Editing a nanobody against a cyclic di-GMP-binding protein

A phenylalanine directly after a run of three arginines is the most distinctive residue of this site, an aromatic ring beside a strongly basic stretch. The target is a cyclic diguanosine monophosphate-binding protein from Rhodanobacteraceae, and the binder is a nanobody (VHH). All structures and binding outcomes here are computed, not measured.

Target: MEASRPSGERRRFQRIALQGAVKLYARDGSWPADLIDLSLRGVLVSHPAGCDQPPGTRFRMDLRIFENLPVSMGVSLMRSDATQLAFAWDRIDLDSFARLKRLLELNVEQPELLHRELTELGR

Starting binder: QVQLQESGGGLVQPGGSLRLSCAASGSISGINIVGWYRQAPGKQREPVAISFVSGTTSYAEPVKGRFTISRDNAQNKVYLQMNSLKPEDTAVYYCWLLDLSDGYESWGQGTQVTVSS

The two are predicted to dock like this:
């Protein structure tokens, strides 16, 4: 549990587990995946069958949180194993970035409001 | 912890230009995302322009084509060139950095931009 060591003025963004559908696109194909967790540092998703791309590969990722909150971003594959792919942000439009940052802020500052915010964003 | 200090704000007429500067106390190269946010009176702070690790940039829709973010990694500075300014751009502008190595963000204290005739 590394989450609760505040040092005053600075905020450390933590990952949150959210459910969402993911579609990955690369030069040679596209693959569905499931969101595992999300942070301002990157995105962790399930490893889809047939996706054998090496680390460093750039993807476009379409993410839909609660089926209604769309996020589209460019990402780079940082790490893969048999069950998971870990991506870092490459490009994200500012509206998507603001929505993601707001969700992550609520997780740190006001976690009791996160549930309501996710419900309203999912509508 | 990187400290950020903005400068370059001021009063300008509509259609004018300003260049904001942000001096960082440490390196902004490597795995740092940098950008500019703004907060108008009575509104929430919103992103204006972000420069990602890859060098790609993203802009808020109201400023596309008018504002340009750039970096000087040798001098640890971030800039925002603001052209064709409108009264709607009046806000306090904040320099922002996210250090991807530890997940912490840093904010400057802000610089006021006022666009008025």
């Amino acid at each position: 549990m590394e989450a609760s060591r505040p040092s005053g003025e600075r905020r450390r963004f933590q990952r949150i587990a959210l459910q969402g559908a993911v579609k990955l696109y690369a030069r040679d194909g596209s693959w569905p995946a499931d969101l595992i967790d999300l942070s301002l540092r990157g995105v962790l998703v399930s490893h889809p069958a047939g996706c054998d791309q090496p680390p460093g590969t750039r993807f476009r990722m379409d993410l839909r949180i609660f089926e209604n909150l769309p996020v589209s971003m460019g990402v780079s594959l940082m790490r893969s194993d048999a069950t998971q792919l870990a991506f870092a942000w490459d490009r994200i439009d500012l509206d998507s970035f603001a929505r993601l940052k707001r969700l992550l802020e609520l997780n740190v500052e006001q976690p009791e409001l996160l549930h309501r915010e996710l419900t309203e964003l999912g509508r | 912890q990187v400290q950020l200090q903005e400068s370059g704000g001021g009063l300008v007429q509509p259609g004018g230009s300003l260049r904001l500067s942000c001096a960082a106390s440490g390196s902004i190269s490597g795995i740092n995302i940098v950008g500019w946010y703004r907060q108008a009176p009575g509104k929430q702070r919103e992103p204006v322009a972000i420069s990602f690790v890859s060098g790609t940039t993203s802009y808020a829709e109201p400023v596309k084509g008018r504002f340009t973010i750039s970096r000087d990694n040798a001098q640890n500075k971030v800039y925002l060139q603001m052209n064709s300014l409108k009264p709607e751009d009046t806000a306090v502008y904040y320099c922002w950095l996210l250090d991807l190595s530890d997940g912490y963000e840093s904010w400057g204290q802000g610089t006021q931009v006022t666009v008025s005739s």

Numbering runs sequentially along each chain and follows no antibody scheme. Every edit is to the binder, and each mutant is compared with the parent, the best design so far. The first parent is the starting binder, which the modelling cannot place on the target with confidence.

We assess T56→E and S58→D in CDR2; the mutant is predicted to underperform the parent. Both edits trade a small hydroxyl side chain for an acid, which is costly to bury without a partner. Neither design has a reliable pose, so contacts cannot explain the loss. The edits are dropped.

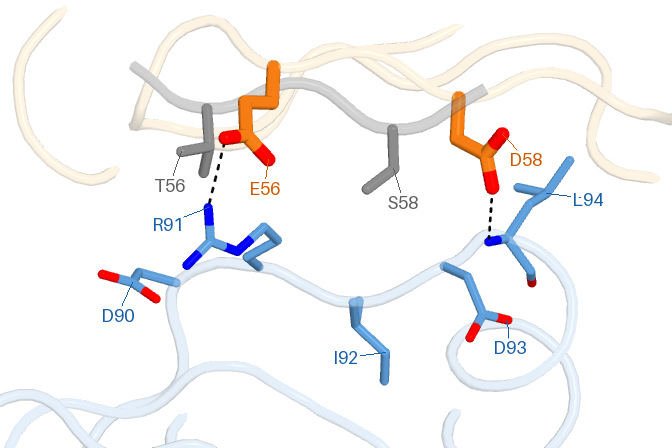
S58→D and T56→E near target D90, R91, I92 and L94, with old side chains in gray, new ones in orange and target residues in blue. Here and below, any dashes link polar atoms that lie close in one sampled model; a bond that most other predictions lack is treated as absent in the text.

For this binder, L100→Y with E105→Y in CDR3 is predicted to hinder binding. The loop gains aromatic bulk and loses a negative charge. The pose is still uncertain, so we cannot say what the rings meet, and the parent stays.

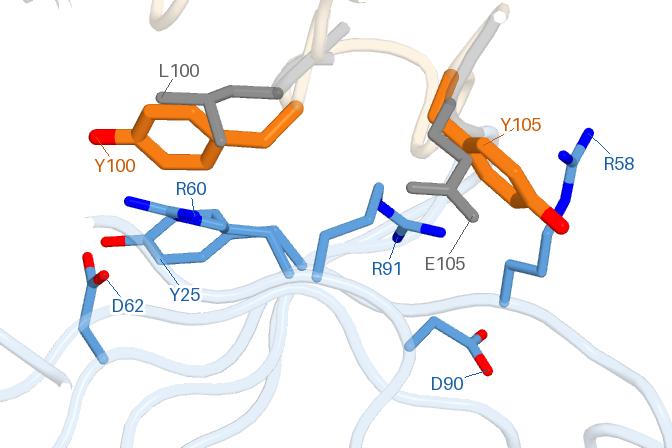
E105→Y and L100→Y, with the old binder laid onto the new pose, near target Y25, R58, R60 and D90.

Carrying S54→D in CDR2 and L100→I in CDR3, the binder is expected to bind worse than the parent. One edit adds charge, and the other moves a hydrophobic branch closer to the backbone. There is again no trustworthy pose to interpret, and neither is kept.

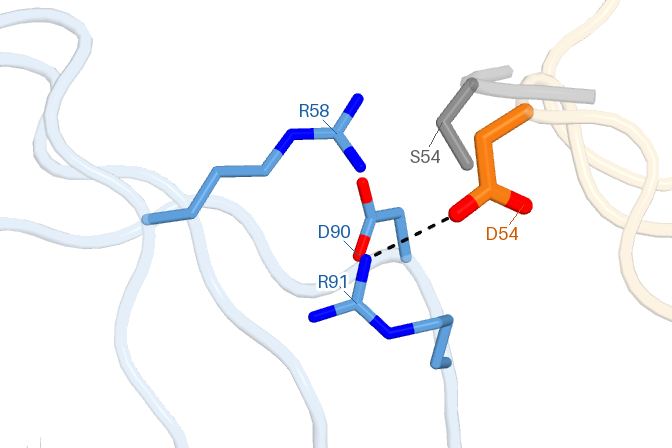
S54→D with target R58, D90 and R91.

S58→V in CDR2, with G103→V and E105→W in CDR3, appears detrimental to predicted binding. All three add hydrophobic surface, and valine also restricts a backbone that glycine leaves flexible. The extra nonpolar area brings no settled pose, and the set is discarded.

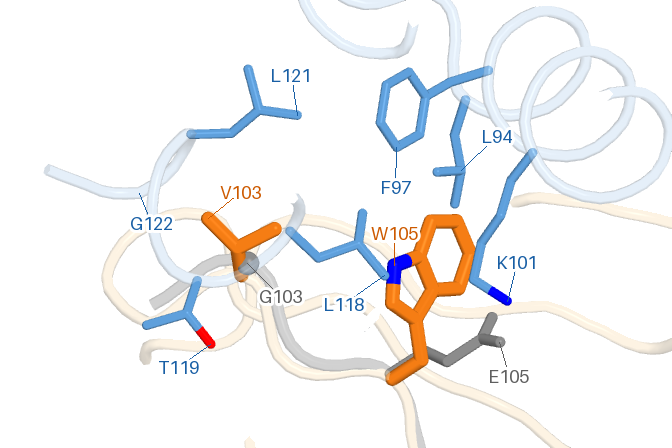
E105→W and G103→V, with the old binder laid onto the new pose, near target L94, F97, K101 and L118.

We assess S54→G and Y59→F in CDR2; the mutant is predicted to outperform the parent. Each edit removes a hydroxyl, and the binder now takes a pose that can be read. G54 makes no lasting contact and F59 only grazes target L94, so direct contacts do not explain the gain. Glycine may let the loop turn more comfortably, but the two edits are not separated. This mutant becomes the parent.

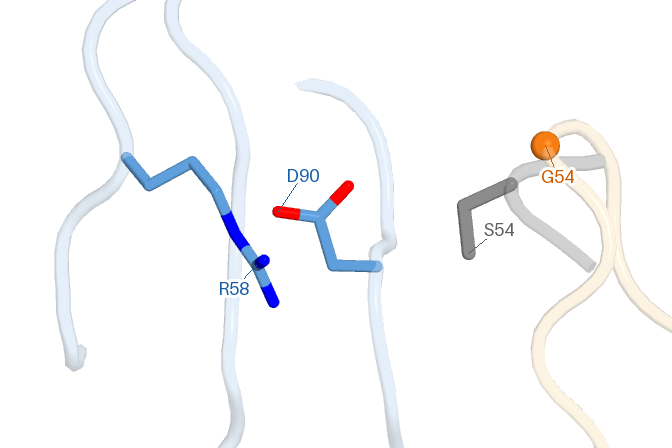
S54→G with target R58 and D90.

For this binder, F59→Q in CDR2 together with S101→M and Y104→W in CDR3 is computed to hinder binding. In the parent, F59 brushes target L94, S101 brushes target R41, and Y104 lies against the target's R10, R11 and R12. The mutant has no dependable pose. A larger ring may fit the arginine run poorly, though either other edit could be responsible. We keep the parent.

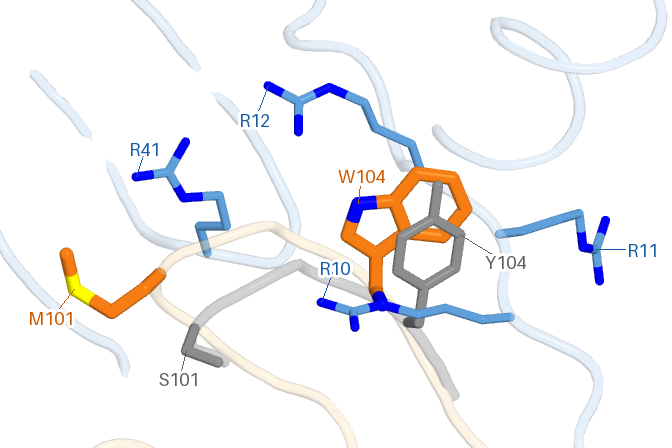
Y104→W and S101→M with target R10, R11, R12 and R41.

Carrying S58→T in CDR2 with Y104→G and E105→D in CDR3, the binder is predicted to bind worse than the parent. The parent's S58 hydrogen bonds to the backbone of target I92 and rests on target L94. Its E105 packs against target F13 and forms a salt bridge with target K101, although the target's own E105 is close by. Shortening that acid and stripping the side chain from 104 could weaken the hold of CDR3, but the mutant's pose is too uncertain to check. None is retained.

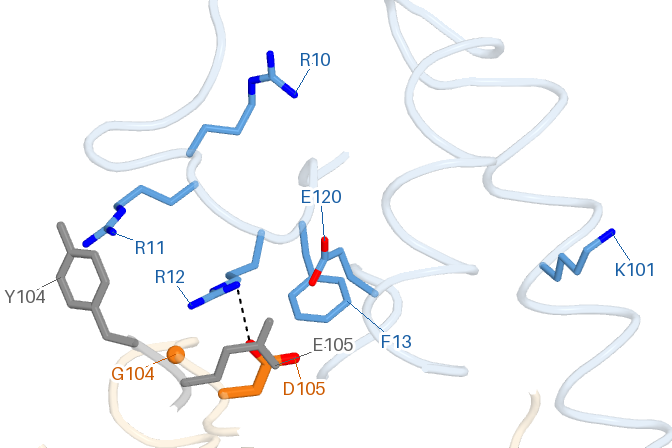
E105→D and Y104→G with target R10, R11, R12, F13 and K101.

The CDR3 set L100→V, G103→D and Y104→T appears beneficial to predicted binding. V100 keeps the leucine's packing and backbone hydrogen bond with target R41. D103 keeps the glycine's backbone-to-backbone hydrogen bond with target F13 and adds packing against that residue. T104 still reaches target R10, R11 and R12, so these contacts need no ring. The binder's unchanged D102 also gains a salt bridge with target R10. A more compact, more acidic loop plausibly suits this basic stretch, and all three edits carry forward.

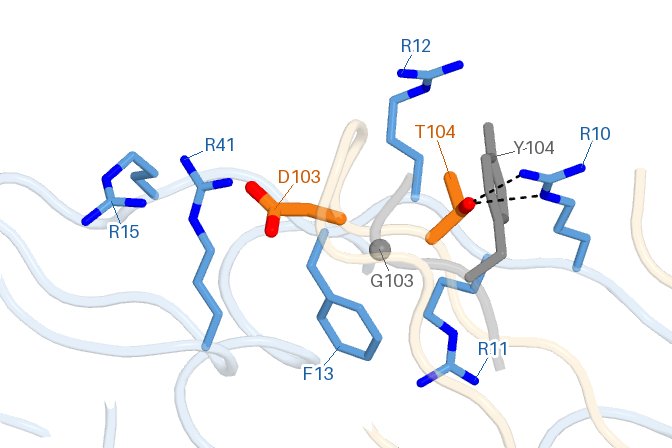
Y104→T and G103→D with target R10, R11, R12, F13 and R41.

We assess G30→S in CDR1 and T56→G in CDR2; the mutant is predicted to outperform the parent. Position 30 has no stable target contact either way. T56 packs on target D90 and hydrogen bonds to its side chain and backbone, whereas G56 only skims it. Elsewhere, binder F52 gains packing on target W89, while T104 loses target R11. Removing the threonine may let CDR2 seat its aromatic ring better, a trade of polar contacts for hydrophobic ones. The pair is adopted.

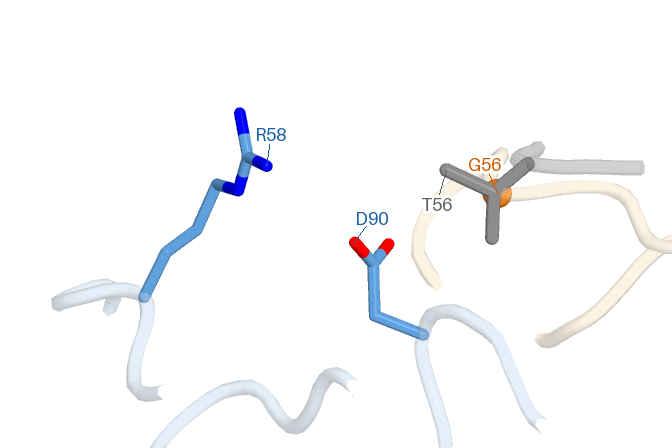
T56→G with target R58 and D90.

For this binder, I33→V in CDR1 with F52→N in CDR2 is predicted to hinder binding severely. The parent's F52 sits against target W89, I92 and F97, a hydrophobic cluster. N52 hydrogen bonds to the backbone of target D90 and packs on D90 and I92, but leaves both aromatic residues. Position 33 moves from target R41 to I92. Binder T104 picks up target R11 and R12, while framework P47 loses target A98. The new hydrogen bond seems a poor substitute for the ring, and the parent stands.

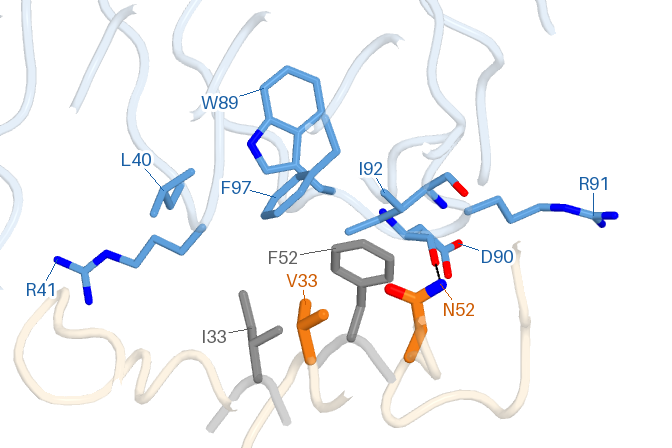
F52→N and I33→V with target R41, W89, D90, I92 and F97.

Carrying F52→L and T57→S in CDR2, the binder is expected to bind worse than the parent. L52 packs on target D90 and R91 instead of the hydrophobic cluster, and S57 gives up the threonine's faint touch on those same two residues. Binder I33 loses target R41. CDR3 gains a salt bridge from D99 and a hydrogen bond from T104, both to target R10, yet the balance is unfavorable. Hydrophobicity alone may be insufficient at 52 without the reach of a flat ring. Both edits are dropped.

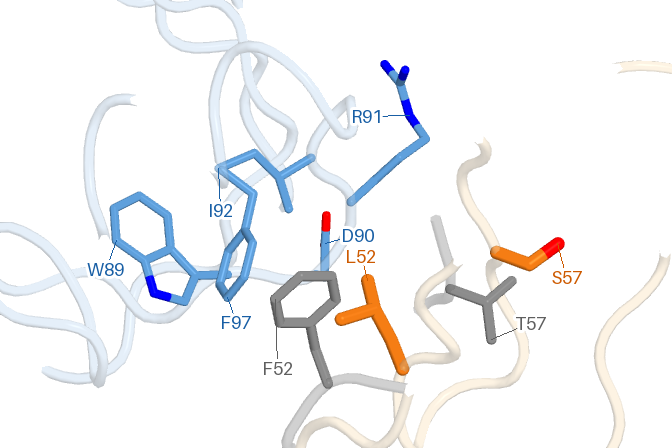
F52→L and T57→S with target W89, D90, R91, I92 and F97.

W96→L at the base of CDR3, with T104→D, appears strongly detrimental to predicted binding. In the parent, W96 lies against F97 and K101 on a target helix, and T104 against target R10. The mutant cannot be placed reliably. Leucine offers much less surface than tryptophan, which is a plausible cause, but the aspartate may contribute too. The parent is unchanged.

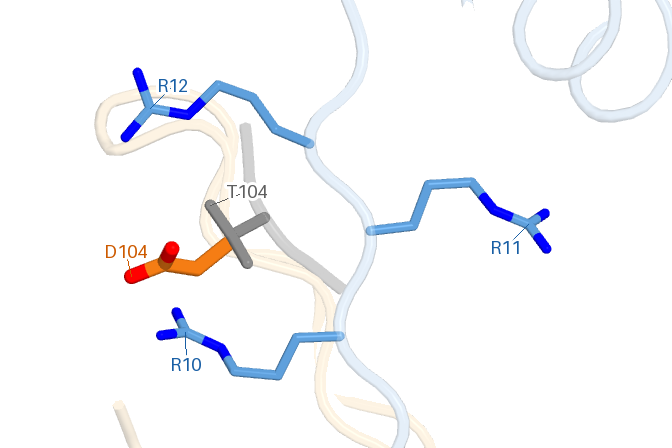
T104→D, with the mutant laid onto the parent's pose, beside target R10, R11 and R12.

We assess F59→V in CDR2 and T104→W in CDR3; the mutant is predicted to fall far short of the parent. V59 grazes target L94 and W104 packs on target R10, just as their predecessors do. The losses are elsewhere: binder I33 leaves target R41, and binder P47 leaves target A98. The size changes may disturb how the whole binder sits, though local contacts do not show how. Neither edit is kept.

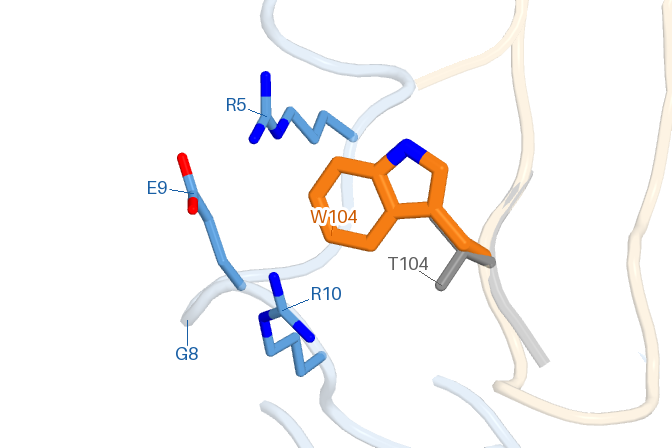
T104→W, with the old binder laid onto the new pose, near target R5, G8, E9 and R10.

For this binder, I33→T in CDR1 with S101→R in CDR3 is predicted to help binding. T33 gives up the isoleucine's packing on target R41, while R101 lightly touches that arginine where serine has no regular contact. These contacts do not account for the gain. More polar side chains may simply suit positions that are little buried. This mutant is the new parent.

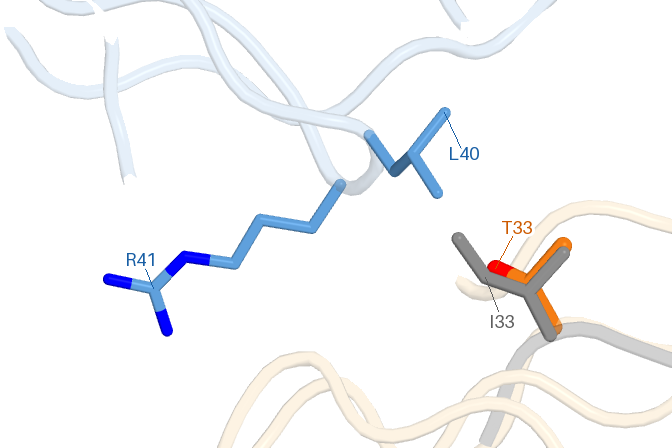
I33→T with target L40 and R41.

Carrying G54→D in CDR2 and V100→W in CDR3, the binder is computed to bind worse than the parent. Where glycine only brushes the target, D54 forms a salt bridge with target R58 and hydrogen bonds to R58 and S76, but sits near the like charge of target D90. W100 keeps the valine's hold on target R41 and also reaches A88. Binder D103 gains a salt bridge with R41, and D102 a backbone hydrogen bond to target R12. Repulsion, the cost of burying an acid, or tryptophan's bulk could outweigh these additions. The parent stays.

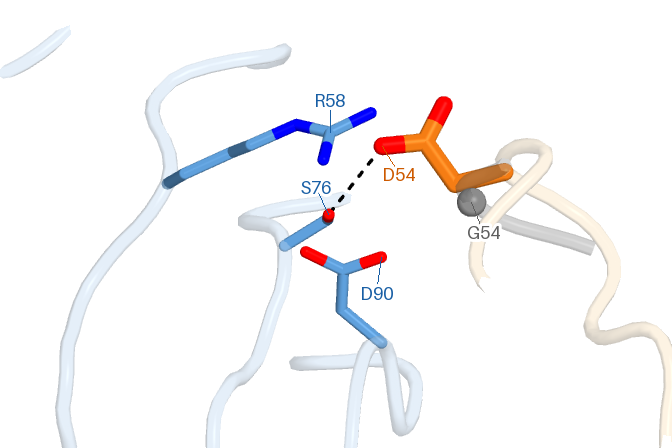
G54→D with target R58, S76 and D90.

L98→Y with S106→P in CDR3 appears highly detrimental to predicted binding. L98 packs on target L40 and R41; the tyrosine keeps L40 but trades R41 for F13. P106 loses the serine's light touch on target E9 and R10. The pose shifts, T104 leaves target R10, and the backbone hydrogen bonds from binder D103 to target F13 and from binder E105 to target R11 disappear. Either the larger ring or the rigid proline could pull the loop away from this target strand. We discard both.

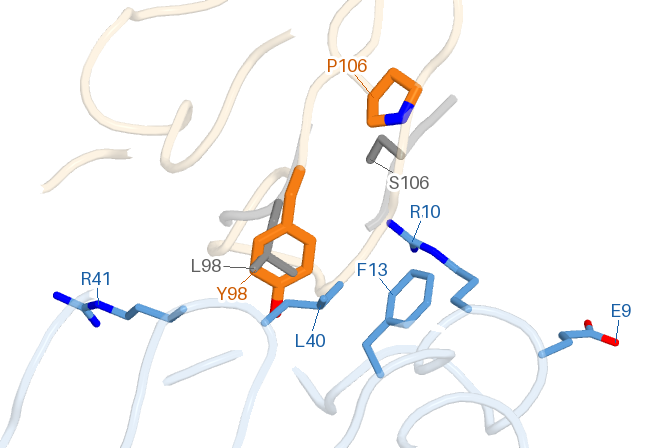
L98→Y and S106→P with target E9, R10, F13, L40 and R41.

We assess F52→Y and V53→H in CDR2; the mutant is predicted to underperform the parent by a wide margin. Y52 meets the same target residues as phenylalanine: W89, D90, I92 and F97. V53 skims target A88, and H53 skims R41 and M78 as well. So little change in contacts leaves the loss unexplained, though a buried hydroxyl or a polar histidine could be costly here. Neither carries forward.

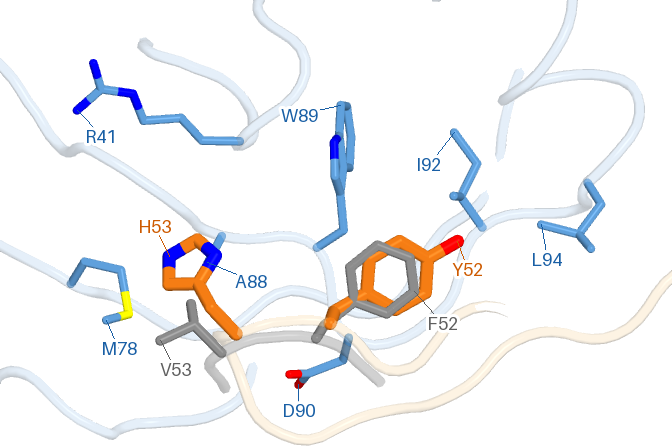
F52→Y and V53→H with target R41, M78, A88, W89, D90 and I92.

For this binder, S58→T in CDR2 with T104→E and E105→D in CDR3 is predicted to hinder binding greatly. T58 preserves the serine's contacts. E104 extends along the arginine run and forms salt bridges with target R10 and R12. The shorter D105 keeps target F13 and adds hydrogen bonding around R10 and R11, but loses the salt bridge to target K101, along with the nearby like charge. Binder L98 gains target F13, and P47 loses target A98. Pairing with the exposed arginines may not repay a looser hold on the helix. The parent is retained.

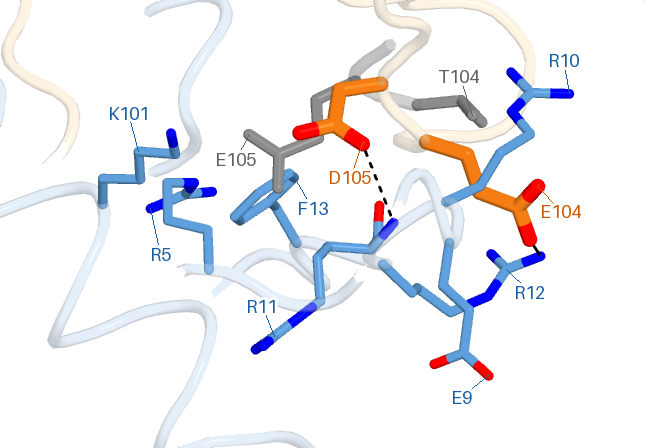
E105→D and T104→E with target R10, R11, R12, F13 and K101.

The best design overall carries G30→S, I33→T, S54→G, T56→G, Y59→F, L100→V, S101→R, G103→D and Y104→T. It is predicted to bind far better than the start, with moderate confidence in the modelled interface.

Final binder: QVQLQESGGGLVQPGGSLRLSCAASGSISSINTVGWYRQAPGKQREPVAISFVGGGTSFAEPVKGRFTISRDNAQNKVYLQMNSLKPEDTAVYYCWLLDVRDDTESWGQGTQVTVSS

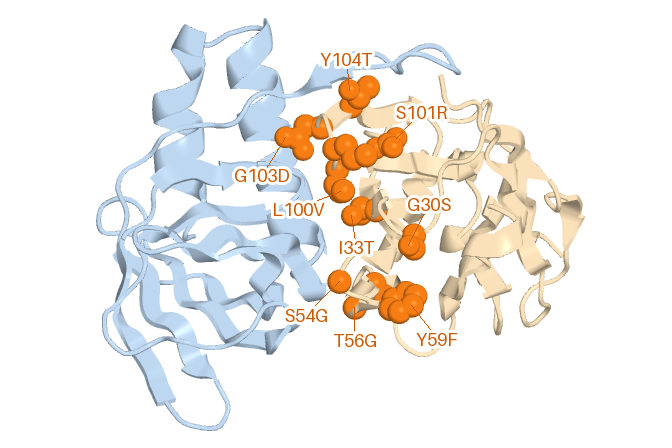
The whole final complex, with the target in pale blue, the binder in pale orange and side chains that differ from the start as orange spheres.

The predictions favor a binder that covers two neighboring surfaces, although edits always come in groups, so preferences at single positions are inferences. The first is the largely hydrophobic face of target W89, I92, L94, F97 and A98. It appears to want phenylalanine at binder 52 and tryptophan at 96, supported by P47 and I50. Serine at 58 bonds to the target I92 backbone, and glycines suit 54 and 56, the latter bonding to target D90 through its own backbone in the final model.

The second is the target's R10 to F13 strand with nearby L40 and R41. Here the predictions favor moderate aliphatic side chains at binder 98 and 100, aspartate at 103, threonine at 104, and a glutamate at 105 long enough to reach target K101. Backbone hydrogen bonds from 100, 103 and 105 appear to hold the loop in place. The predictions disfavor mutants that replace F52 or W96, put tryptophan at 100 or 104, place an acid at 54, shorten 105, or pair tyrosine at 98 with proline at 106. Extra salt bridges to the arginines are not enough on their own, and they never rescue predicted binding when the hydrophobic packing slips.